This site on a bacterial DUF86 domain-containing protein poses a mixed chemical problem. Its helices expose aromatic and aliphatic side chains among charged and polar ones, so a binder has to cover a greasy surface while accommodating groups that are costly to take out of water. The structures here are computed, and every effect on binding is likewise a prediction, not a measurement.

Target sequence: MINGVILNKFSVMDEILTELKSLGQITTAQLDQDWKVRRAIERNLQILTEIVTDVCQRLISLSKQSPATTGADAINRCVAIGALSSPEPYRKMIQFRNFIVHRYEKVDTAILVEIINRRLSDFEAFREEISRYVYRMENT

Starting minibinder, 63 residues: MTVREEILDEIESFEYVANAFAQVIAESEGGDLSEEDFEDMMDYLASLHKDLMDSIKSKLENQ

Computed backbone of the complex, before any changes:
């Protein structure tokens, strides 16, 4: 069921966002001192970006297109079909993973802090835009 | 945590971002990054740099 798959992914997203918000404001020193918290943040943000990419790929598939080749391509295509209003901030939500994979340590800390302190609302905006698009598709 | 402490932490993050530009350029010159990855990473650093600067300015303006 199309709506059910997206709703399940958004349920997981909401749970993760609740947990990440419970951290409150964090600092670079806190993450440098607590590897368990750092790993939990990295894991949870990875899952959030996978949900964003998976949802976009599903909408692209429903639009009878071949799968997007990258996460950024998936975002751009969701803008083109009208599911998202703009490619930013959603492309940035996915792009940070390259830093984590390449292990830039100090800037990785800055990225994680920035996302937790100031960018979690981007995931909420994504969910709201996609939810409105799906509702329009199913009720028009 | 005080607004002063938040600003100081953001300044530290800003320094990390500035240093990362050089690291990404060096990895690209060493052949360790595809052209696409290099462009994405540089774009992300520029965006993060701007976001940190805007946050610091906003906090200073609200003092």
């Amino acid at each position: 069921m199309i709506n059910g798959v997206i709703l399940n992914k958004f349920s997981v997203m909401d749970e993760i966002l609740t947990e990440l918000k419970s951290l409150g404001q964090i600092t670079t020193a806190q993450l440098d001192q607590d590897w368990k918290v750092r790993r939990a943040i990295e894991r949870n943000l990875q899952i959030l970006t996978e949900i964003v990419t998976d949802v976009c790929q599903r909408l692209i598939s429903l639009s009878k297109q071949s799968p997007a080749t990258t996460g950024a391509d998936a975002i751009n295509r969701c803008v083109a079909i009208g599911a998202l209003s703009s490619p930013e901030p959603y492309r940035k939500m996915i792009q940070f993973r390259n830093f984590i994979v390449h292990r830039y340590e100090k800037v990785d800390t800055a990225i994680l802090v920035e996302i937790i302190n100031r960018r979690l609302s981007d995931f909420e905006a994504f969910r709201e835009e996609i939810s409105r698009y799906v509702y329009r598709m199913e009720n028009t | 945590m005080t607004v002063r402490e938040e600003i100081l932490d953001e300044i530290e993050s800003f320094e990390y971002v500035a240093n990362a530009f050089a690291q990404v350029i060096a990895e690209s010159e060493g052949g360790d990054l595809s052209e696409e990855d290099f462009e994405d990473m540089m774009d992300y650093l520029a965006s993060l740099h701007k976001d940190l600067m805007d946050s610091i300015k906003s906090k200073l303006e609200n003092q």

The binder lays two helices across the site. On the first, D9 hydrogen-bonds to target T28, Y16 and A20 cover the stretch around target V107, and Q23, V24 and E27 gather around target Y104. On the second, M41, Y44 and L45 meet target F99, while L48 rests on target I111. Each design is compared with the parent sequence, meaning the best one so far.

## Design 1: Y16E and S55F

With Y16E and S55F, the binder is predicted to bind much more weakly. In the parent, Y16 lies against target T28, K106 and A110, and S55 against target R118, but the variant cannot be placed reliably. Trading an aromatic ring for a carboxylate plausibly costs packing, though either swap could be responsible.

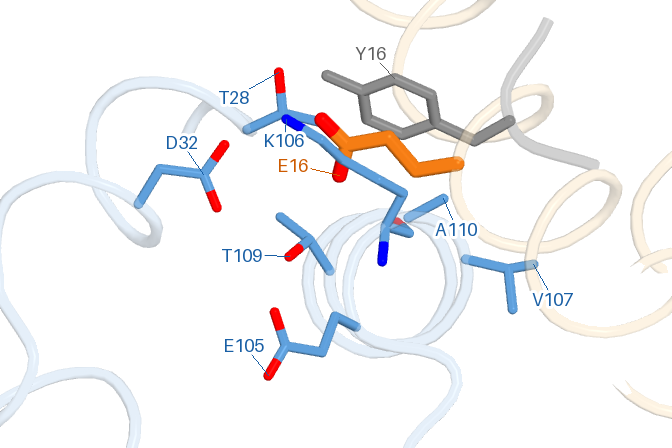
Y16E laid onto the parent's pose near target T28, K106 and A110, with the old side chain gray, the new one orange and target residues blue. Only one of the repeated predictions is pictured each time, with dashes for its possible hydrogen bonds; the text goes by what most predictions agree on, which may be fewer bonds.

## Design 2: V24W and L52Y

V24W and L52Y, one on each helix, lower the predicted affinity. W24 keeps valine's contact with target Y104 and adds V107, while Y52 hydrogen-bonds to target E114 and R118, which leucine only grazed. However, the binder shifts, and D9 loses its hold on target T27 and the T28 backbone. The larger rings may gain their contacts at that anchor's expense.

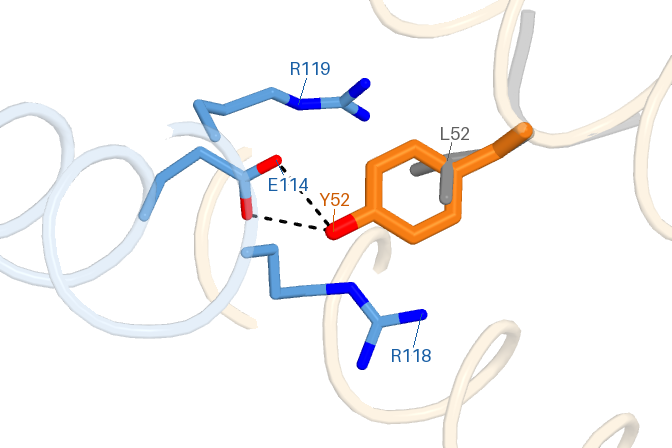
L52Y beside target E114, R118 and R119, with the old binder laid onto the new pose.

## Design 3: E12W

E12W, on the first helix, comes out behind in the prediction. Glutamate just brushes target T28, and tryptophan finds no lasting partner. Binder S13 and L48 also lose contact with target A110 and I111 respectively, suggesting that the swap unsettles the existing packing.

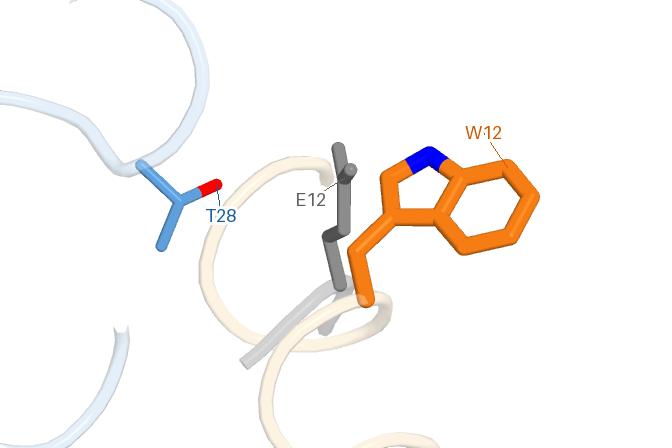
E12W near target T28.

## Design 4: E12S

The smaller swap E12S is predicted to be deleterious. Serine stays as marginal to target T28 as glutamate was, and binder S13 again leaves target A110. Simply removing the acid evidently does not help.

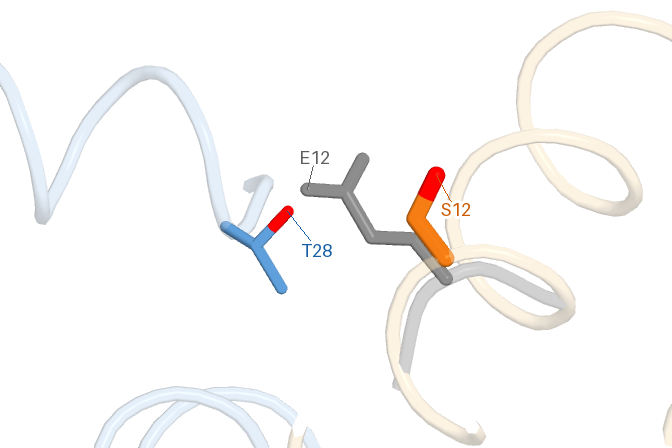
E12S near target T28.

## Design 5: L48K and S55E

When L48K and S55E go into the second helix, the modelled interaction gets much weaker. Leucine sat against target I111 and E114, and serine against target R118. The new charges look complementary to those neighbours, yet no dependable pose emerges, perhaps because position 48 needs a well-fitting nonpolar side chain.

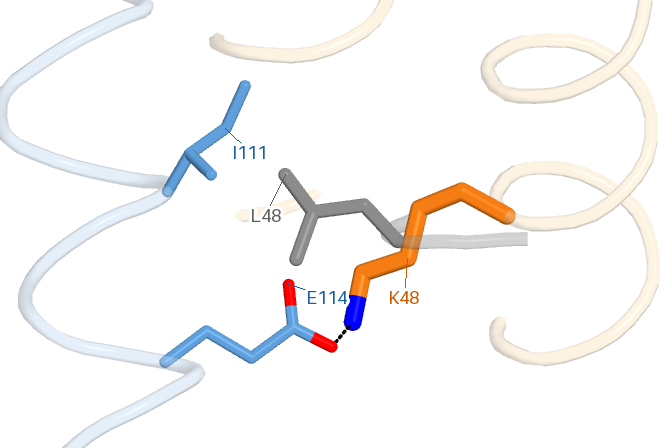
L48K beside target I111 and E114.

## Design 6: V24Y

V24Y alone sharply lowers the predicted affinity. Valine nestles against target Y104, whereas the tyrosine variant has no convincing bound arrangement. The ring's bulk or its hydroxyl could be at fault, and this design cannot separate the two.

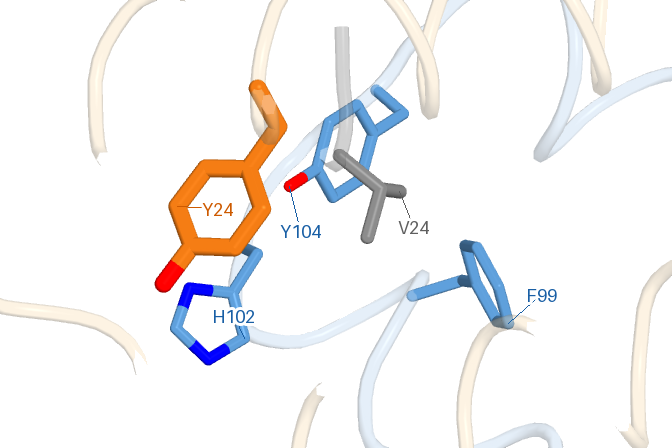
V24Y laid onto the parent's pose, with target F99, H102 and Y104.

## Design 7: D9P, L48M and D51E

Together, D9P, L48M and D51E are predicted to be strongly deleterious. The parent has hydrogen bonds from D9 to target T28, packing from L48 onto target I111, and a salt bridge from D51 to target R119; the variant's placement is uncertain. Proline is a natural suspect, since it removes the carboxylate and disrupts helices, but its effect is not isolated.

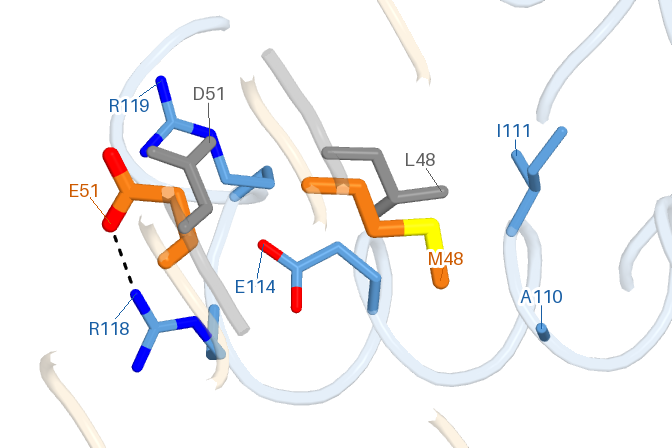
D51E and L48M among target I111, E114, R118 and R119.

## Design 8: E12K

The E12K variant is predicted to bind more tightly and becomes the parent sequence. Lysine, like glutamate, only skims target T28. Elsewhere, binder V17 gains contact with target V107 and binder S55 loses target R118. Given the tryptophan and serine results, the positive charge itself may help this acidic binder, but the direct contacts do not explain the gain.

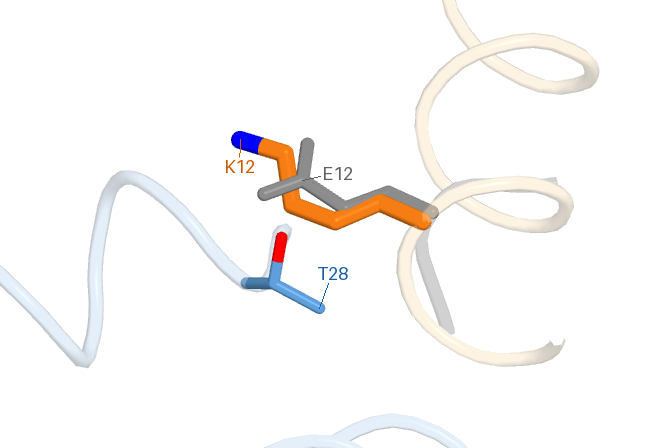
E12K near target T28.

## Design 9: E6Q

E6Q is predicted to be neutral, so the parent stays. Neither side chain engages the target steadily from this spot early in the first helix. Around target K92, a salt bridge from binder D43 gives way to a hydrogen bond from binder S47.

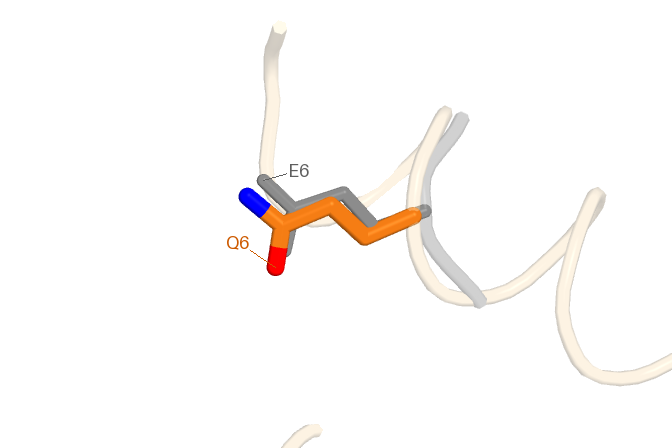
E6Q, with no target residue close enough to draw.

## Design 10: E10Y, Q23I and D37Y

The combination of E10Y, Q23I and D37Y falls far behind in the prediction. E10 formed a salt bridge with target R118, which tyrosine hardly reaches. Position 23 still meets target Y104, and position 37 remains at the fringe of target N98. The lost ion pair is a plausible cause, although binder V17 and L33 also lose their packing.

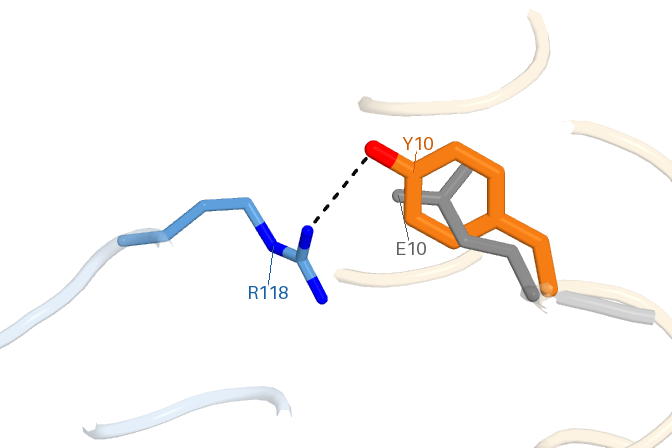
E10Y beside target R118.

## Design 11: E27L and D43Q

Predicted affinity is much lower with E27L and D43Q. Leucine cannot reproduce the hydrogen bond from E27 to target Y104, nor glutamine the salt bridge from D43 to target K92, and no trustworthy pose results. That bridge vanished harmlessly in design 9, so suspicion leans toward position 27.

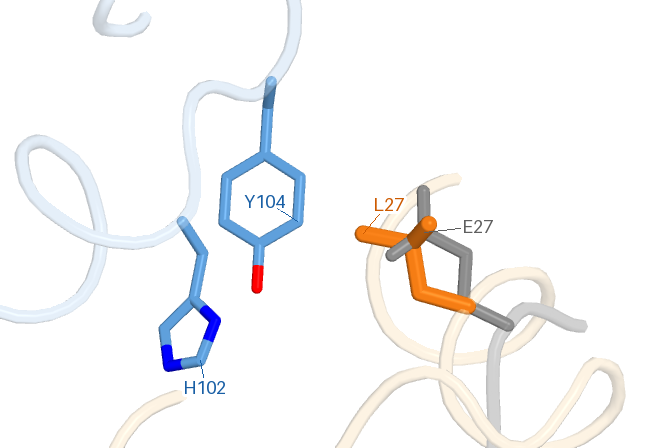
E27L beside target H102 and Y104.

## Design 12: V24F

V24F leaves the modelled interaction about as strong as before and is not kept. Phenylalanine leans on target Y104 just as valine does. Bulk alone therefore seems a poor explanation for the tyrosine result, and the hydroxyl becomes the likelier problem, although the parent now also carries K12.

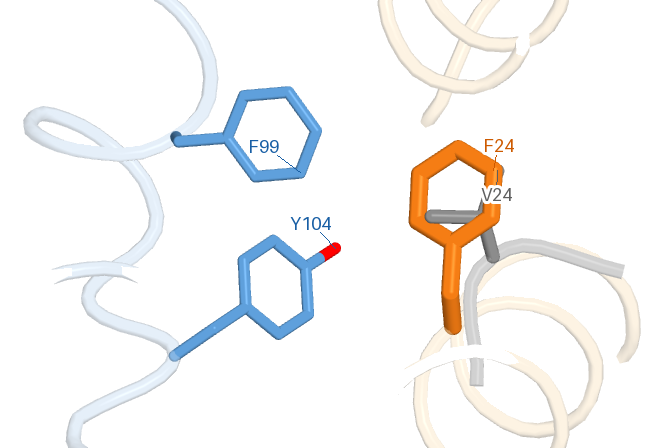
V24F beside target F99 and Y104.

## Design 13: S13M and D37E

With S13M and D37E, the modelled interaction gets stronger, and both swaps carry forward. Serine touched only target A110, whereas methionine spreads across target T28, A110, V113 and E114. E37 stays peripheral, brushing target H102 as well as N98. The extra nonpolar coverage probably matters more, though neither swap is tested alone.

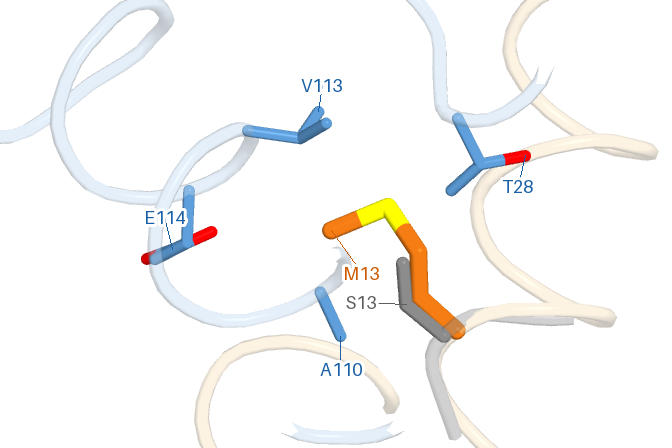
S13M among target T28, A110, V113 and E114.

## Design 14: D40E and L48R

D40E with L48R is predicted to bind far more weakly. The longer acid at position 40 abandons target Q95 to hydrogen-bond with N98. R48 gains a salt bridge to target E114, but gives up leucine's contact with target I111 and brings positive charge near target R118. The new ion pair apparently cannot repay those changes.

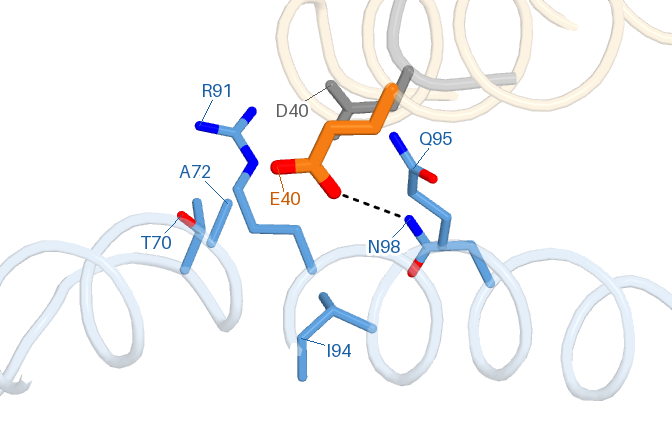
D40E near target Q95 and N98.

## Design 15: Y16F, A20I and S47E

Y16F, A20I and S47E come out far behind in the prediction. Residue 16 moves from target K106 and A110 to D108 and I111, and residue 20 from target V107 to I100. Where serine rested on target K92, E47 forms salt bridges with K92 and R119. The whole binder has shifted, pulling Q23 and V24 off target Y104, possibly because isoleucine does not fit where alanine did.

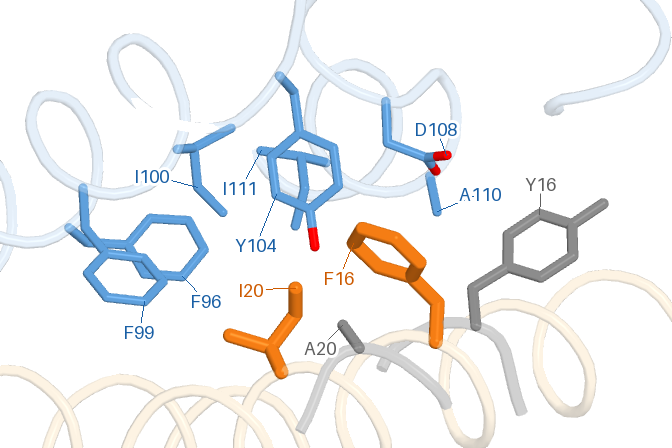
Y16F and A20I with target I100, Y104, D108 and I111.

## Design 16: E27D, D32K and M53G

E27D, D32K and M53G are together predicted to be beneficial, and all enter the parent sequence. The shorter D27 preserves the hydrogen bond and packing with target Y104. Loop residue 32 still only grazes target H102, and position 53 has no stable contact either way. Binder K12 gains a hydrogen bond to target T28, but otherwise the contacts say little about the cause.

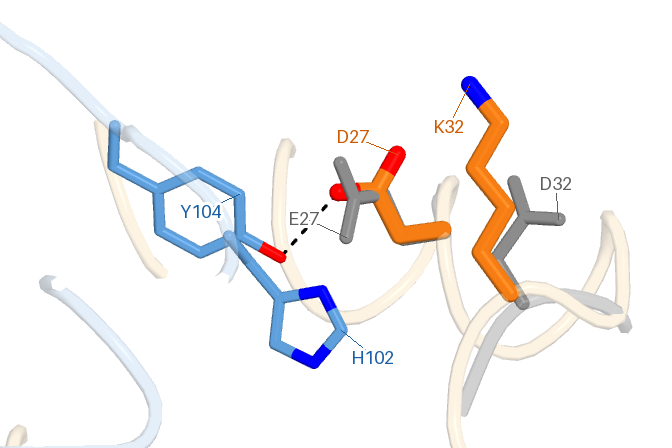
E27D and D32K near target H102 and Y104.

## Design 17: D9Q, D27I and L45Y

After D9Q, D27I and L45Y, predicted affinity is much lower. The swaps alter the hydrogen-bonding partners of target T28 and Y104 and a leucine lying on target F99, and the binder can no longer be positioned with confidence. Any of these disturbances could contribute.

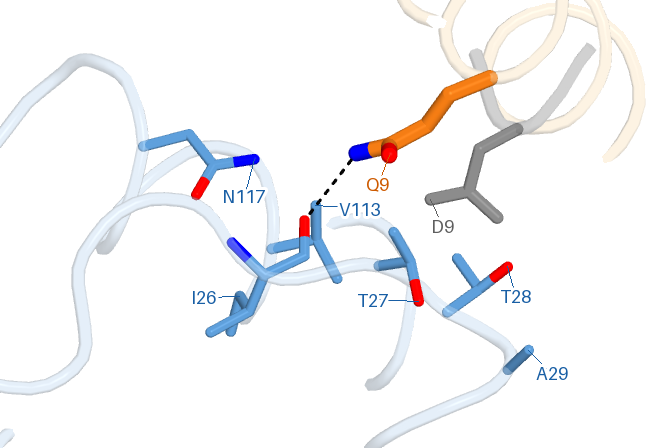
D9Q near target T27, T28 and A29.

## The resulting binder

The best overall is design 16, which carries E12K, S13M, E27D, D32K, D37E and M53G. It is predicted to bind much more tightly than the start, and its interface is modelled with confidence.

Final sequence: MTVREEILDEIKMFEYVANAFAQVIADSEGGKLSEEEFEDMMDYLASLHKDLGDSIKSKLENQ

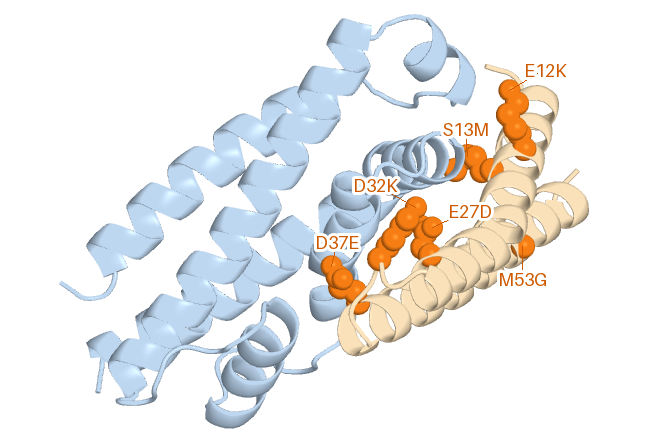
The whole final complex, with the target pale blue, the binder pale orange and side chains that differ from the start as orange spheres.

## What this target wants

The predictions favor a nonpolar centre held in register by polar contacts. On the binder's first helix, that means methionine at 13 reaching target A110 and V113, tyrosine at 16, and compact residues at 17 and 20 over target V107. Position 24 accepts valine or phenylalanine. Acids at 9 and 27 flank this strip, hydrogen-bonding to target T28 and Y104, and lysine is the best residue tried at 12.

On the second helix, M41, Y44, L45 and L48 cover the patch around target F99 and I111, while D40 and D51 pair with target Q95 and R119. These assignments, like several on the first helix, rest on modelled contacts and grouped swaps, and M41 and Y44 are never varied.

The predictions disfavor tyrosine at 24, and combinations that put charge at 16 or 48 or remove the acids at 9, 10 or 27. An added aromatic contact or salt bridge is not expected to help if it pulls the binder off the contacts it already has.